Q: How can a binder grip a site that is mostly glycine-rich loop, with backbone to pair with, scattered greasy side chains and neighboring opposite charges? The target is a DUF6968 family protein from Luteibacter, and the binder is a nanobody.

Target: MDNLMELGRVIASRSFESERGSIELLIGLPRPYDDGTDYFCPFQLRGIGDEKVRSAGGVDALQALILGIDRAAMYLSGTPEVRDGRLTFLGNLGIGFGPPTP

Starting nanobody: QVQLVESGGGLVQAGGSLRLACIASGRTFSSYFMAWFRQAPGKEREFVAAISPSGASAYYGESVKGRFTISRDNAKNTVYLQMNRLKPEDTAVYFCAAVSPYYQFSPNNGADLFWGQGTQVTVSS

Predicted structure:
């Protein structure tokens, strides 16, 4: 449980621009849960929100990574910064990644 | 999928006003940037206006700034375009569009857009 609070080794990142400063998404290396059955992929947004490390789980490291990236996109897109149009990447609106739109 | 239906087009004299509406189906309306584009005969589709998912920020093409106002009502899944001081040059088919926040959006970038059928606006001189 509390290892979900640690980001661990960062394997990928993306920086965003905001009026209030830069925002950074960090994706951590997927790791097995302590019970050894499934994996989780930690991620963290810095410069926005509460900055807690969050995660998504999967049956293996690949699925956890895919679902972790998707959850990070869903969390970021729901923030006031994105919803208000105050967050950019490479000068454009929108975050540039996420699950297929429903 | 998102479906978009525009209304409010018609014939109006120069100097007049029209209000376009675009009703969206689907639960994702409030998550999308919404936009209006227009296309005059023989011309490429031109960006008119866009509005952020919450409605807090609006963006306008230079030719319509100060005359057009975009707004949205997320409870009614509707985006509006108030067009004032209309000119013959505003004659076009106006299209409503929706842009996912997962996609990068700038004026004239249309890769991940859902489009309506369009509504004709004709401004007589």
């Amino acid at each position: 449980m509390d290892n979900l609070m640690e980001l661990g080794r960062v394997i990928a990142s993306r920086s965003f621009e905001s009026e209030r400063g830069s925002i950074e998404l960090l994706i951590g290396l997927p790791r097995p849960y302590d019970d050894g059955t499934d994996y989780f992929c930690p991620f963290q947004l810095r410069g926005i929100g509460d900055e807690k490390v969050r995660s998504a789980g999967g049956v293996d490291a690949l699925q956890a990574l895919i679902l972790g990236i998707d959850r990070a996109a869903m969390y970021l897109s729901g923030t006031p910064e994105v919803r208000d149009g105050r967050l950019t990447f490479l000068g454009n609106l929108g975050i540039g990644f996420g699950p297929p739109t429903p | 999928q998102v479906q978009l239906v525009e209304s409010g087009g018609g014939l109006v004299q120069a100097g007049g006003s029209l209000r376009l509406a675009c009703i969206a189906s689907g639960r994702t309306f409030s998550s999308y940037f919404m936009a209006w584009f227009r296309q005059a005969p023989g011309k490429e589709r031109e960006f008119v206006a866009a509005i952020s998912p919450s409605g807090a920020s609006a963006y306008y093409g230079e030719s319509v700034k100060g005359r057009f106002t975009i707004s949205r009502d997320n409870a009614k899944n509707t985006v509006y375009l108030q067009m004032n001081r209309l000119k013959p040059e505003d004659t076009a088919v106006y299209f409503c569009a929706a842009v996912s926040p997962y996609y990068q959006f700038s004026p004239n970038n249309g890769a991940d857009l859902f489009w309506g059928q369009g509504t004709q606006v004709t401004v007589s001189s």

A: Initially, the binder's CDR2 loop meets target Arg83 and Asp84, while CDR3 follows the target's backbone from Leu93 to Phe97. Numbering is sequential along each chain. All structures and outcomes here are computed predictions, not assay results.

Q: Do glycine in place of Tyr102 and phenylalanine in place of Gln104 push the binder's predicted affinity up or down?

A: Far down, and no reliable pose emerges. Tyr102 ordinarily lies across a target patch including Ala73, Met74, Ile95 and Phe97, while Gln104 hydrogen-bonds to target Gly94. Either loss could be responsible.

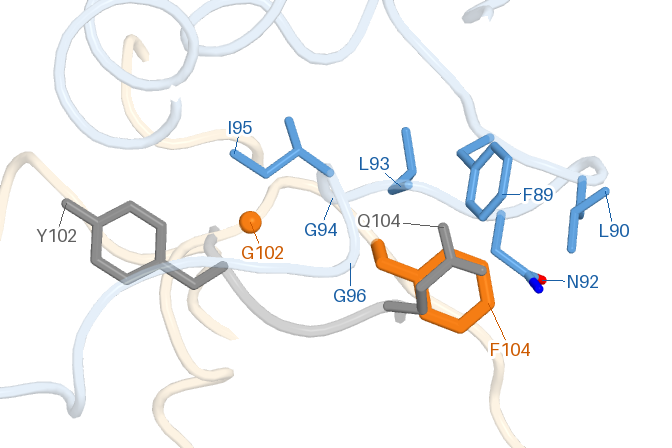
Gly102 and Phe104 overlaid on the earlier pose near target Phe89 and Ile95, with old side chains gray, new ones orange and target residues blue. In every panel, a dashed line is a polar contact in that particular model; some don't hold up in repeat predictions, and the text doesn't count them.

Q: Do isoleucine in place of Pro53 and asparagine in place of Ser106 make a better predicted binder?

A: Yes, far better, and this becomes the current lead. Ile53 still rests against target Arg83 and adds a backbone hydrogen bond, plausibly because it has the amide hydrogen that proline lacks. Position 106 only grazes target Asn92 either way, though neither mutation is tested alone.

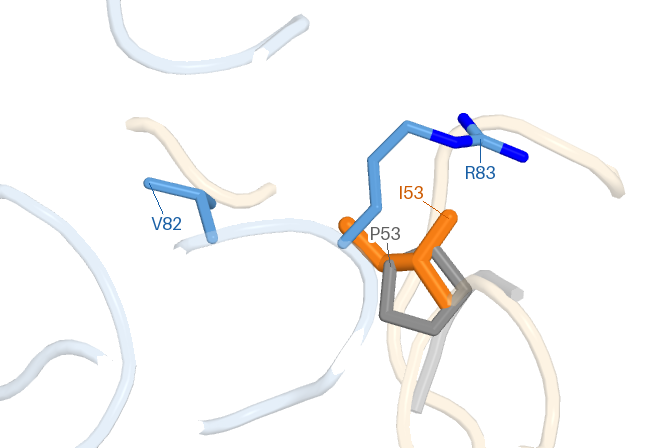
Isoleucine replacing Pro53 beside target Val82 and Arg83.

Q: With phenylalanine in place of Gln104 and tyrosine in place of Phe105, is affinity gained or lost?

A: Predicted affinity is lost. Phe104 adds contact with target Ile95 but cannot make glutamine's side-chain hydrogen bond to Gly94, a possible cause. Tyr105 preserves the contacts with target Leu93.

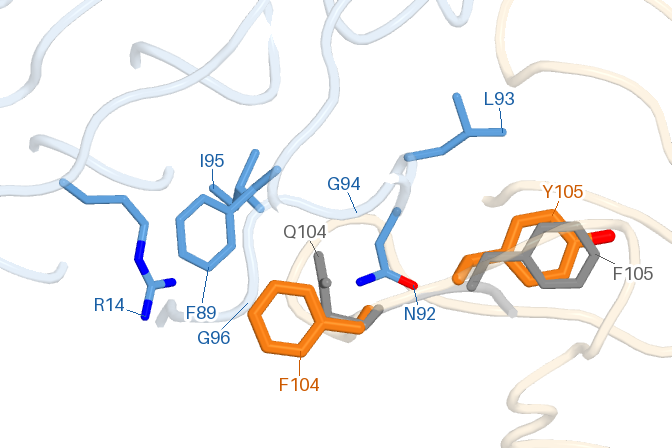
The new Phe104 and Tyr105 near target Phe89, Leu93 and Gly94.

Q: Which way does affinity move with asparagine in place of Ser31 and glycine in place of Tyr103?

A: Up, in the predictions, and both are kept. In CDR1, Asn31 turns a glancing contact with target Arg83 into a hydrogen bond. Gly103 trades a hydrogen bond to target Thr101 for backbone pairing with Ile95 and Gly96. Binder Gln104 and Asn106 also gain bonds to target Asn92.

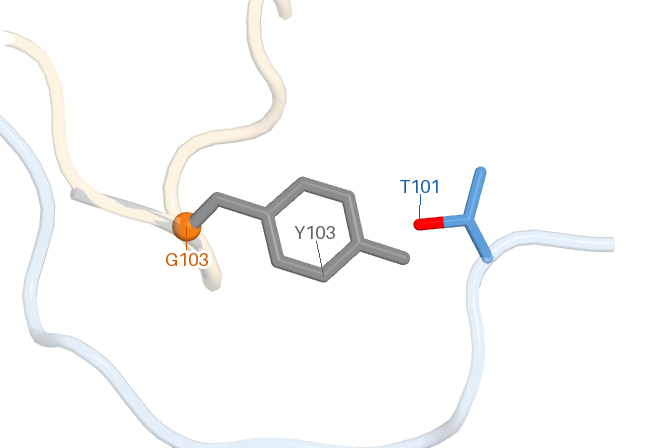
Glycine replacing Tyr103 near target Thr101.

Q: Is binding better with glycine in place of Tyr59 and methionine in place of Asn109?

A: No, it is predicted to be far worse. Gly59 gives up tyrosine's hydrogen bond to target Gly85 and its packing against Leu93. Met109 loses only a faint touch on target Asn92, so the missing ring seems the likelier cause.

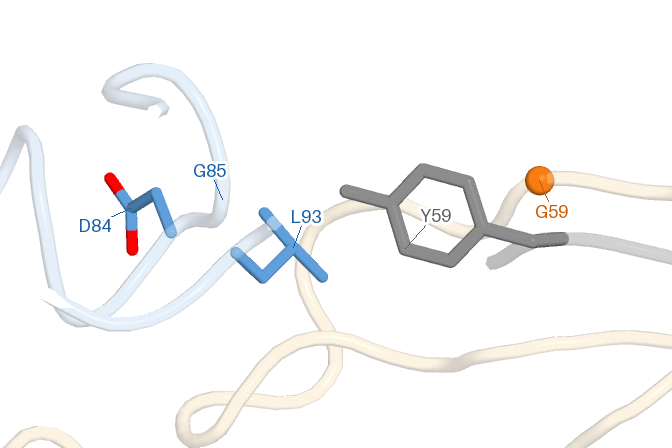
Glycine replacing Tyr59 near target Gly85 and Leu93.

Q: Does the mutant with aspartate in place of both Ser54 and Tyr102 gain or lose affinity?

A: It loses heavily in the predictions, with no dependable pose. Ser54 hydrogen-bonds to target Asp84, which could repel another carboxylate, and Tyr102 covers a largely nonpolar patch where burying charge is probably costly.

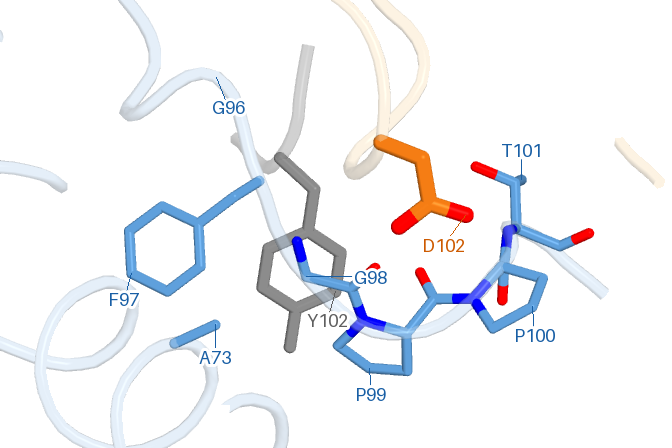
Aspartate replacing Tyr102, overlaid on the earlier pose near target Ala73 and Phe97.

Q: Do arginine in place of Ile53 and leucine in place of Tyr102 raise or lower affinity?

A: They lower predicted affinity sharply, leaving the pose uncertain. Arginine would bring like charge to where Ile53 touches target Arg83, and leucine may cover too little of tyrosine's patch.

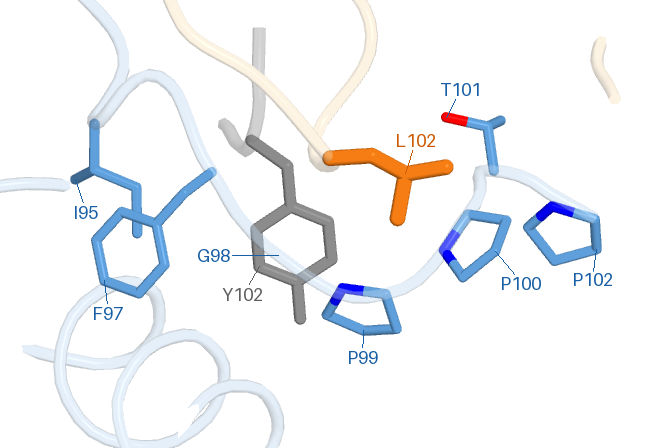
Leucine replacing Tyr102, overlaid on the earlier pose near target Ile95 and Phe97.

Q: Do valine in place of Phe33 and lysine in place of Ser52 improve the binder?

A: No, modelled binding is far weaker, without a trustworthy pose. Valine may not reach target Leu93 and Gly94 as Phe33 does. Lysine complements the charge of target Asp84, but may not fit where serine nestles against it.

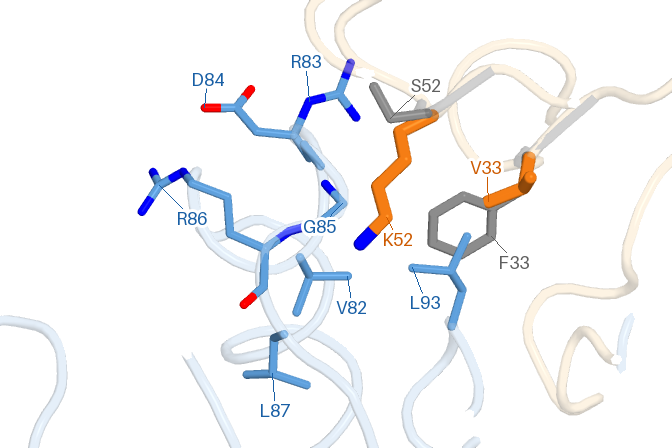
Val33 and Lys52 overlaid on the earlier pose near target Asp84 and Leu93.

Q: Is affinity gained or lost with tyrosine in place of Ser52 and alanine in place of Phe105?

A: A large loss is predicted, and the pose is unresolved. Tyrosine may crowd target Asp84, while alanine removes a ring that leans on target Leu93.

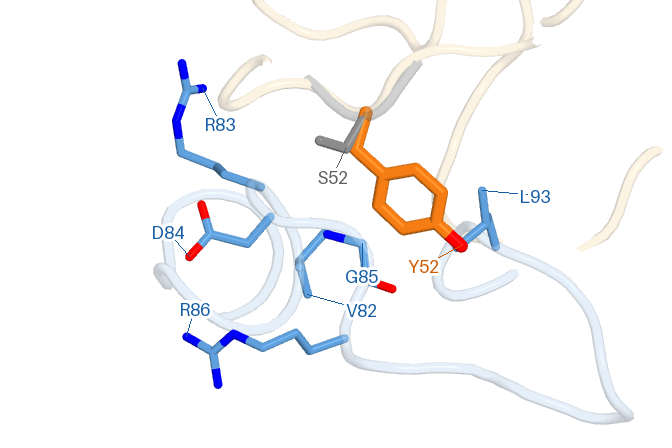
Tyrosine replacing Ser52, overlaid on the earlier pose near target Asp84.

Q: Do leucine in place of Ile53 and serine in place of Pro101 push affinity up or down?

A: Neither, the predictions suggest, so the current lead stays. Leu53 keeps the backbone bond and packing with target Arg83. Ser101 hydrogen-bonds to target Ser77 where proline packs, and retains the backbone bond to Ile95.

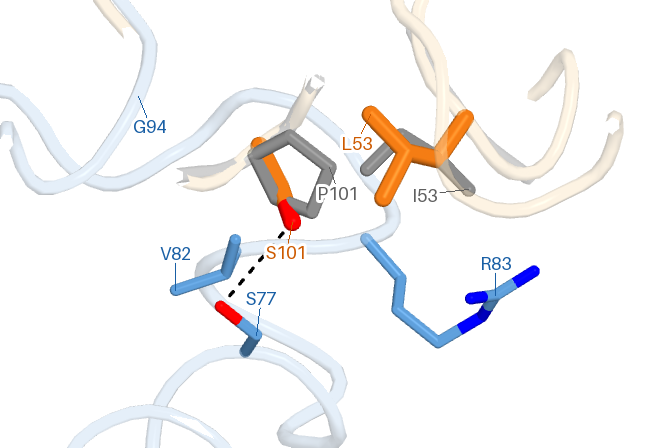
The new Leu53 and Ser101 near target Arg83 and Ser77.

Q: Do arginine in place of Gly103 and leucine in place of Phe114 make a better binder?

A: No, predicted binding is about the same, and neither is kept. Arg103 retains backbone pairing with target Ile95, though not Gly96, so glycine appears dispensable. Position 114 makes no lasting target contact either way.

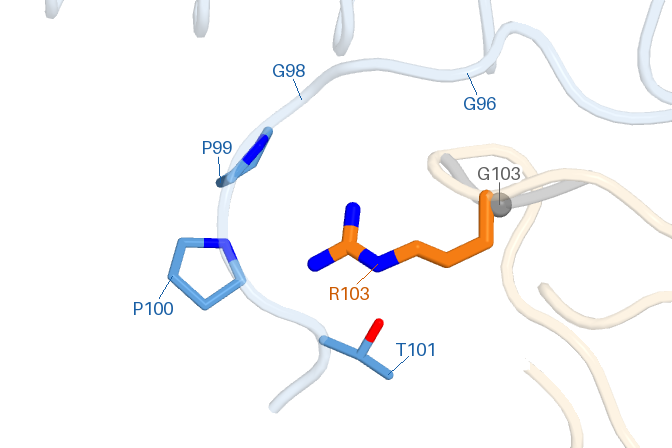
Arginine replacing Gly103 near target Gly96 and Thr101.

Q: With isoleucine in place of Phe33 and tryptophan in place of Tyr102, does the mutant gain or lose?

A: It loses much predicted affinity. Ile33 scarcely reaches target Leu93. Trp102 keeps its backbone bonds but loses packing against target Ser77, Ile95 and Phe97, and its neighbors stop pairing with Ile95. The larger ring may displace the loop.

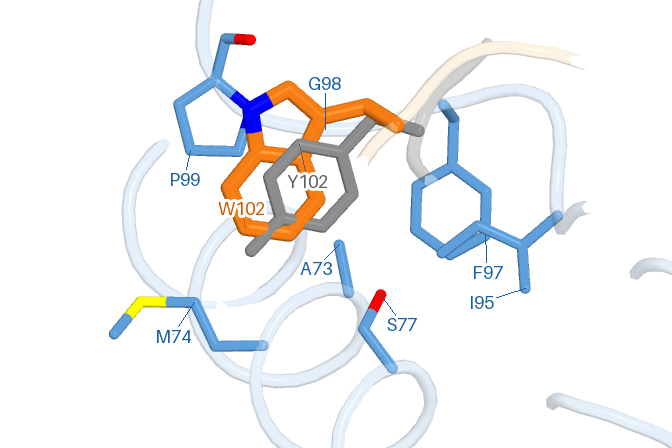
Tryptophan replacing Tyr102 near target Met74, Ile95 and Phe97.

Q: Where do histidine in place of Ser54 and glutamate in place of Ala56 send affinity?

A: Far down, as modelled. His54 hydrogen-bonds to target Arg83 but forfeits serine's network with the Arg83 backbone and Asp84. Glu56 touches target Asp84 as alanine does, but now with a probably repulsive charge.

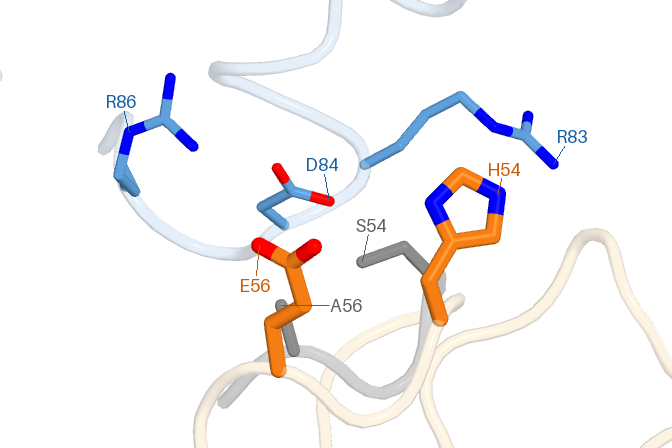
The new His54 and Glu56 near target Arg83 and Asp84.

Q: Is the binder better with proline in place of Ile53 and arginine in place of Ser57?

A: No, it is predicted to be much worse. Proline gives up the backbone bond to target Arg83. Arg57 exchanges a hydrogen bond to target Asp84 for a salt bridge with Glu19 and contact with Arg86, apparently too little compensation.

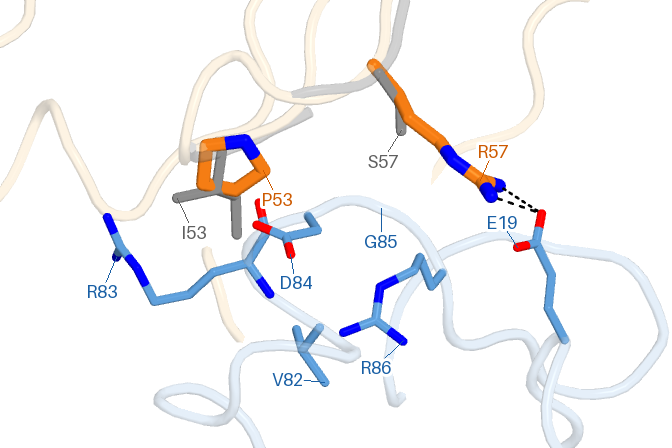
The new Pro53 and Arg57 near target Glu19, Arg83 and Arg86.

Q: Do glycine in place of Tyr102 and tyrosine in place of Gln104 bring a gain or a loss?

A: A large predicted loss. Gly102 keeps a backbone bond to target Phe97 but none of the ring's packing. Tyr104 touches target Phe89 and Gly96, yet lacks glutamine's hydrogen bonds to Asn92 and Gly94.

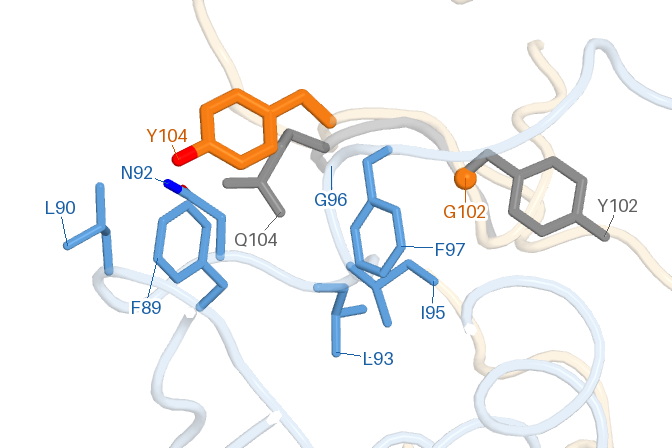
The new Gly102 and Tyr104 near target Phe89, Asn92 and Phe97.

Q: Does affinity rise or fall with histidine in place of Ser52 and arginine in place of Tyr59?

A: It falls steeply in the predictions, with no convincing pose. Histidine may be too bulky beside target Asp84, and arginine may substitute poorly for a ring against target Leu93.

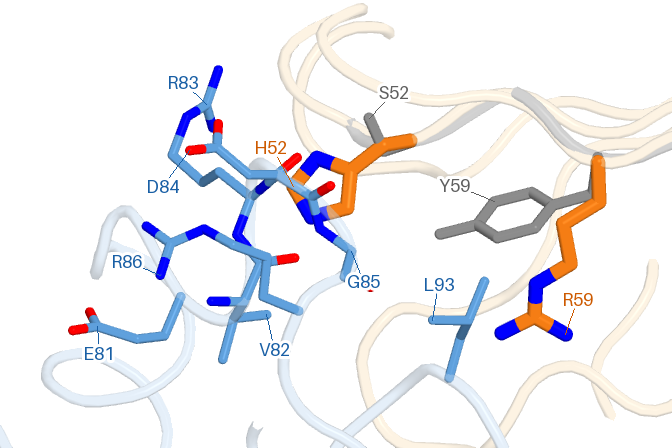
His52 and Arg59 overlaid on the earlier pose near target Asp84 and Leu93.

Q: Do tryptophan in place of Tyr59 and serine in place of Asn106 make a better binder?

A: Yes, predicted binding improves, and both are kept. Trp59 loses the hydrogen bond to target Gly85 but lies against both Gly85 and Leu93, suggesting that aromatic coverage matters more than the hydroxyl. Ser106 keeps the bond to target Asn92 and adds packing there, so either mutation may contribute.

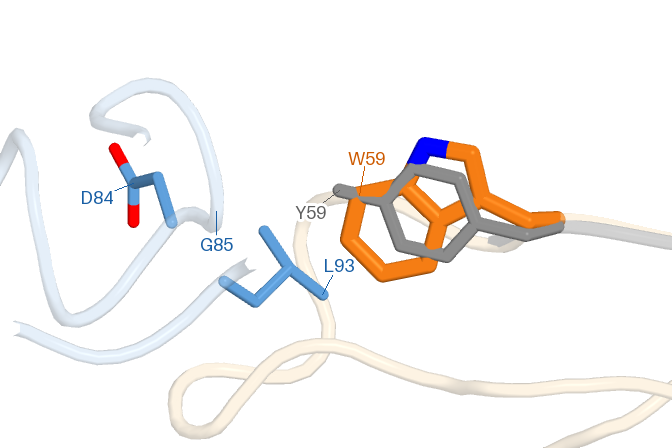
Tryptophan replacing Tyr59 near target Gly85 and Leu93.

Q: Which design comes out best overall?

A: That mutant, which carries Asn31, Ile53, Trp59 and Gly103, with the original Ser106 restored. It is predicted to bind far better than the start, with a confidently modelled interface.

Final nanobody: QVQLVESGGGLVQAGGSLRLACIASGRTFSNYFMAWFRQAPGKEREFVAAISISGASAWYGESVKGRFTISRDNAKNTVYLQMNRLKPEDTAVYFCAAVSPYGQFSPNNGADLFWGQGTQVTVSS

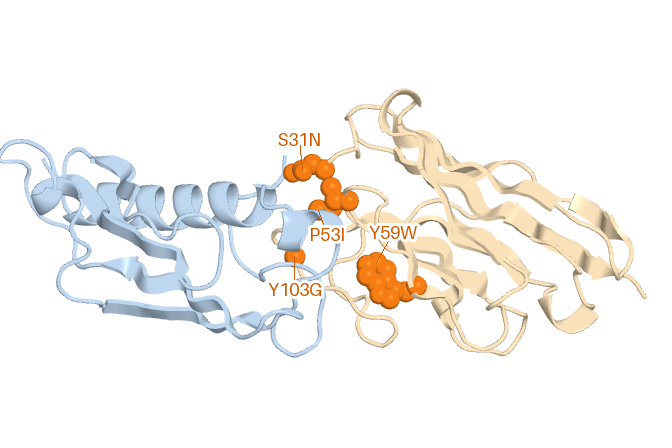
The final complex, with the target pale blue, the binder pale orange and side chains that differ from the start as orange spheres.

Q: What does this target want from a binder?

A: The predictions favor a CDR3 that pairs with the target's backbone from Leu93 to Phe97, with Tyr102 covering the nonpolar patch and polar Gln104 and Ser106 bonding to target Asn92. They favor aromatic rings at binder positions 33, 59 and 105 around target Leu93. Against target Arg83 and Asp84, they favor hydrogen-bonding Asn31, small neutral residues at binder positions 52, 54, 56 and 57, and isoleucine or leucine at 53.

Because the mutations come in pairs, individual preferences remain inferences. Still, the predictions argue against proline at 53, bulk or negative charge beside target Asp84, aromatic replacements for Gln104, and every replacement tried for Tyr102.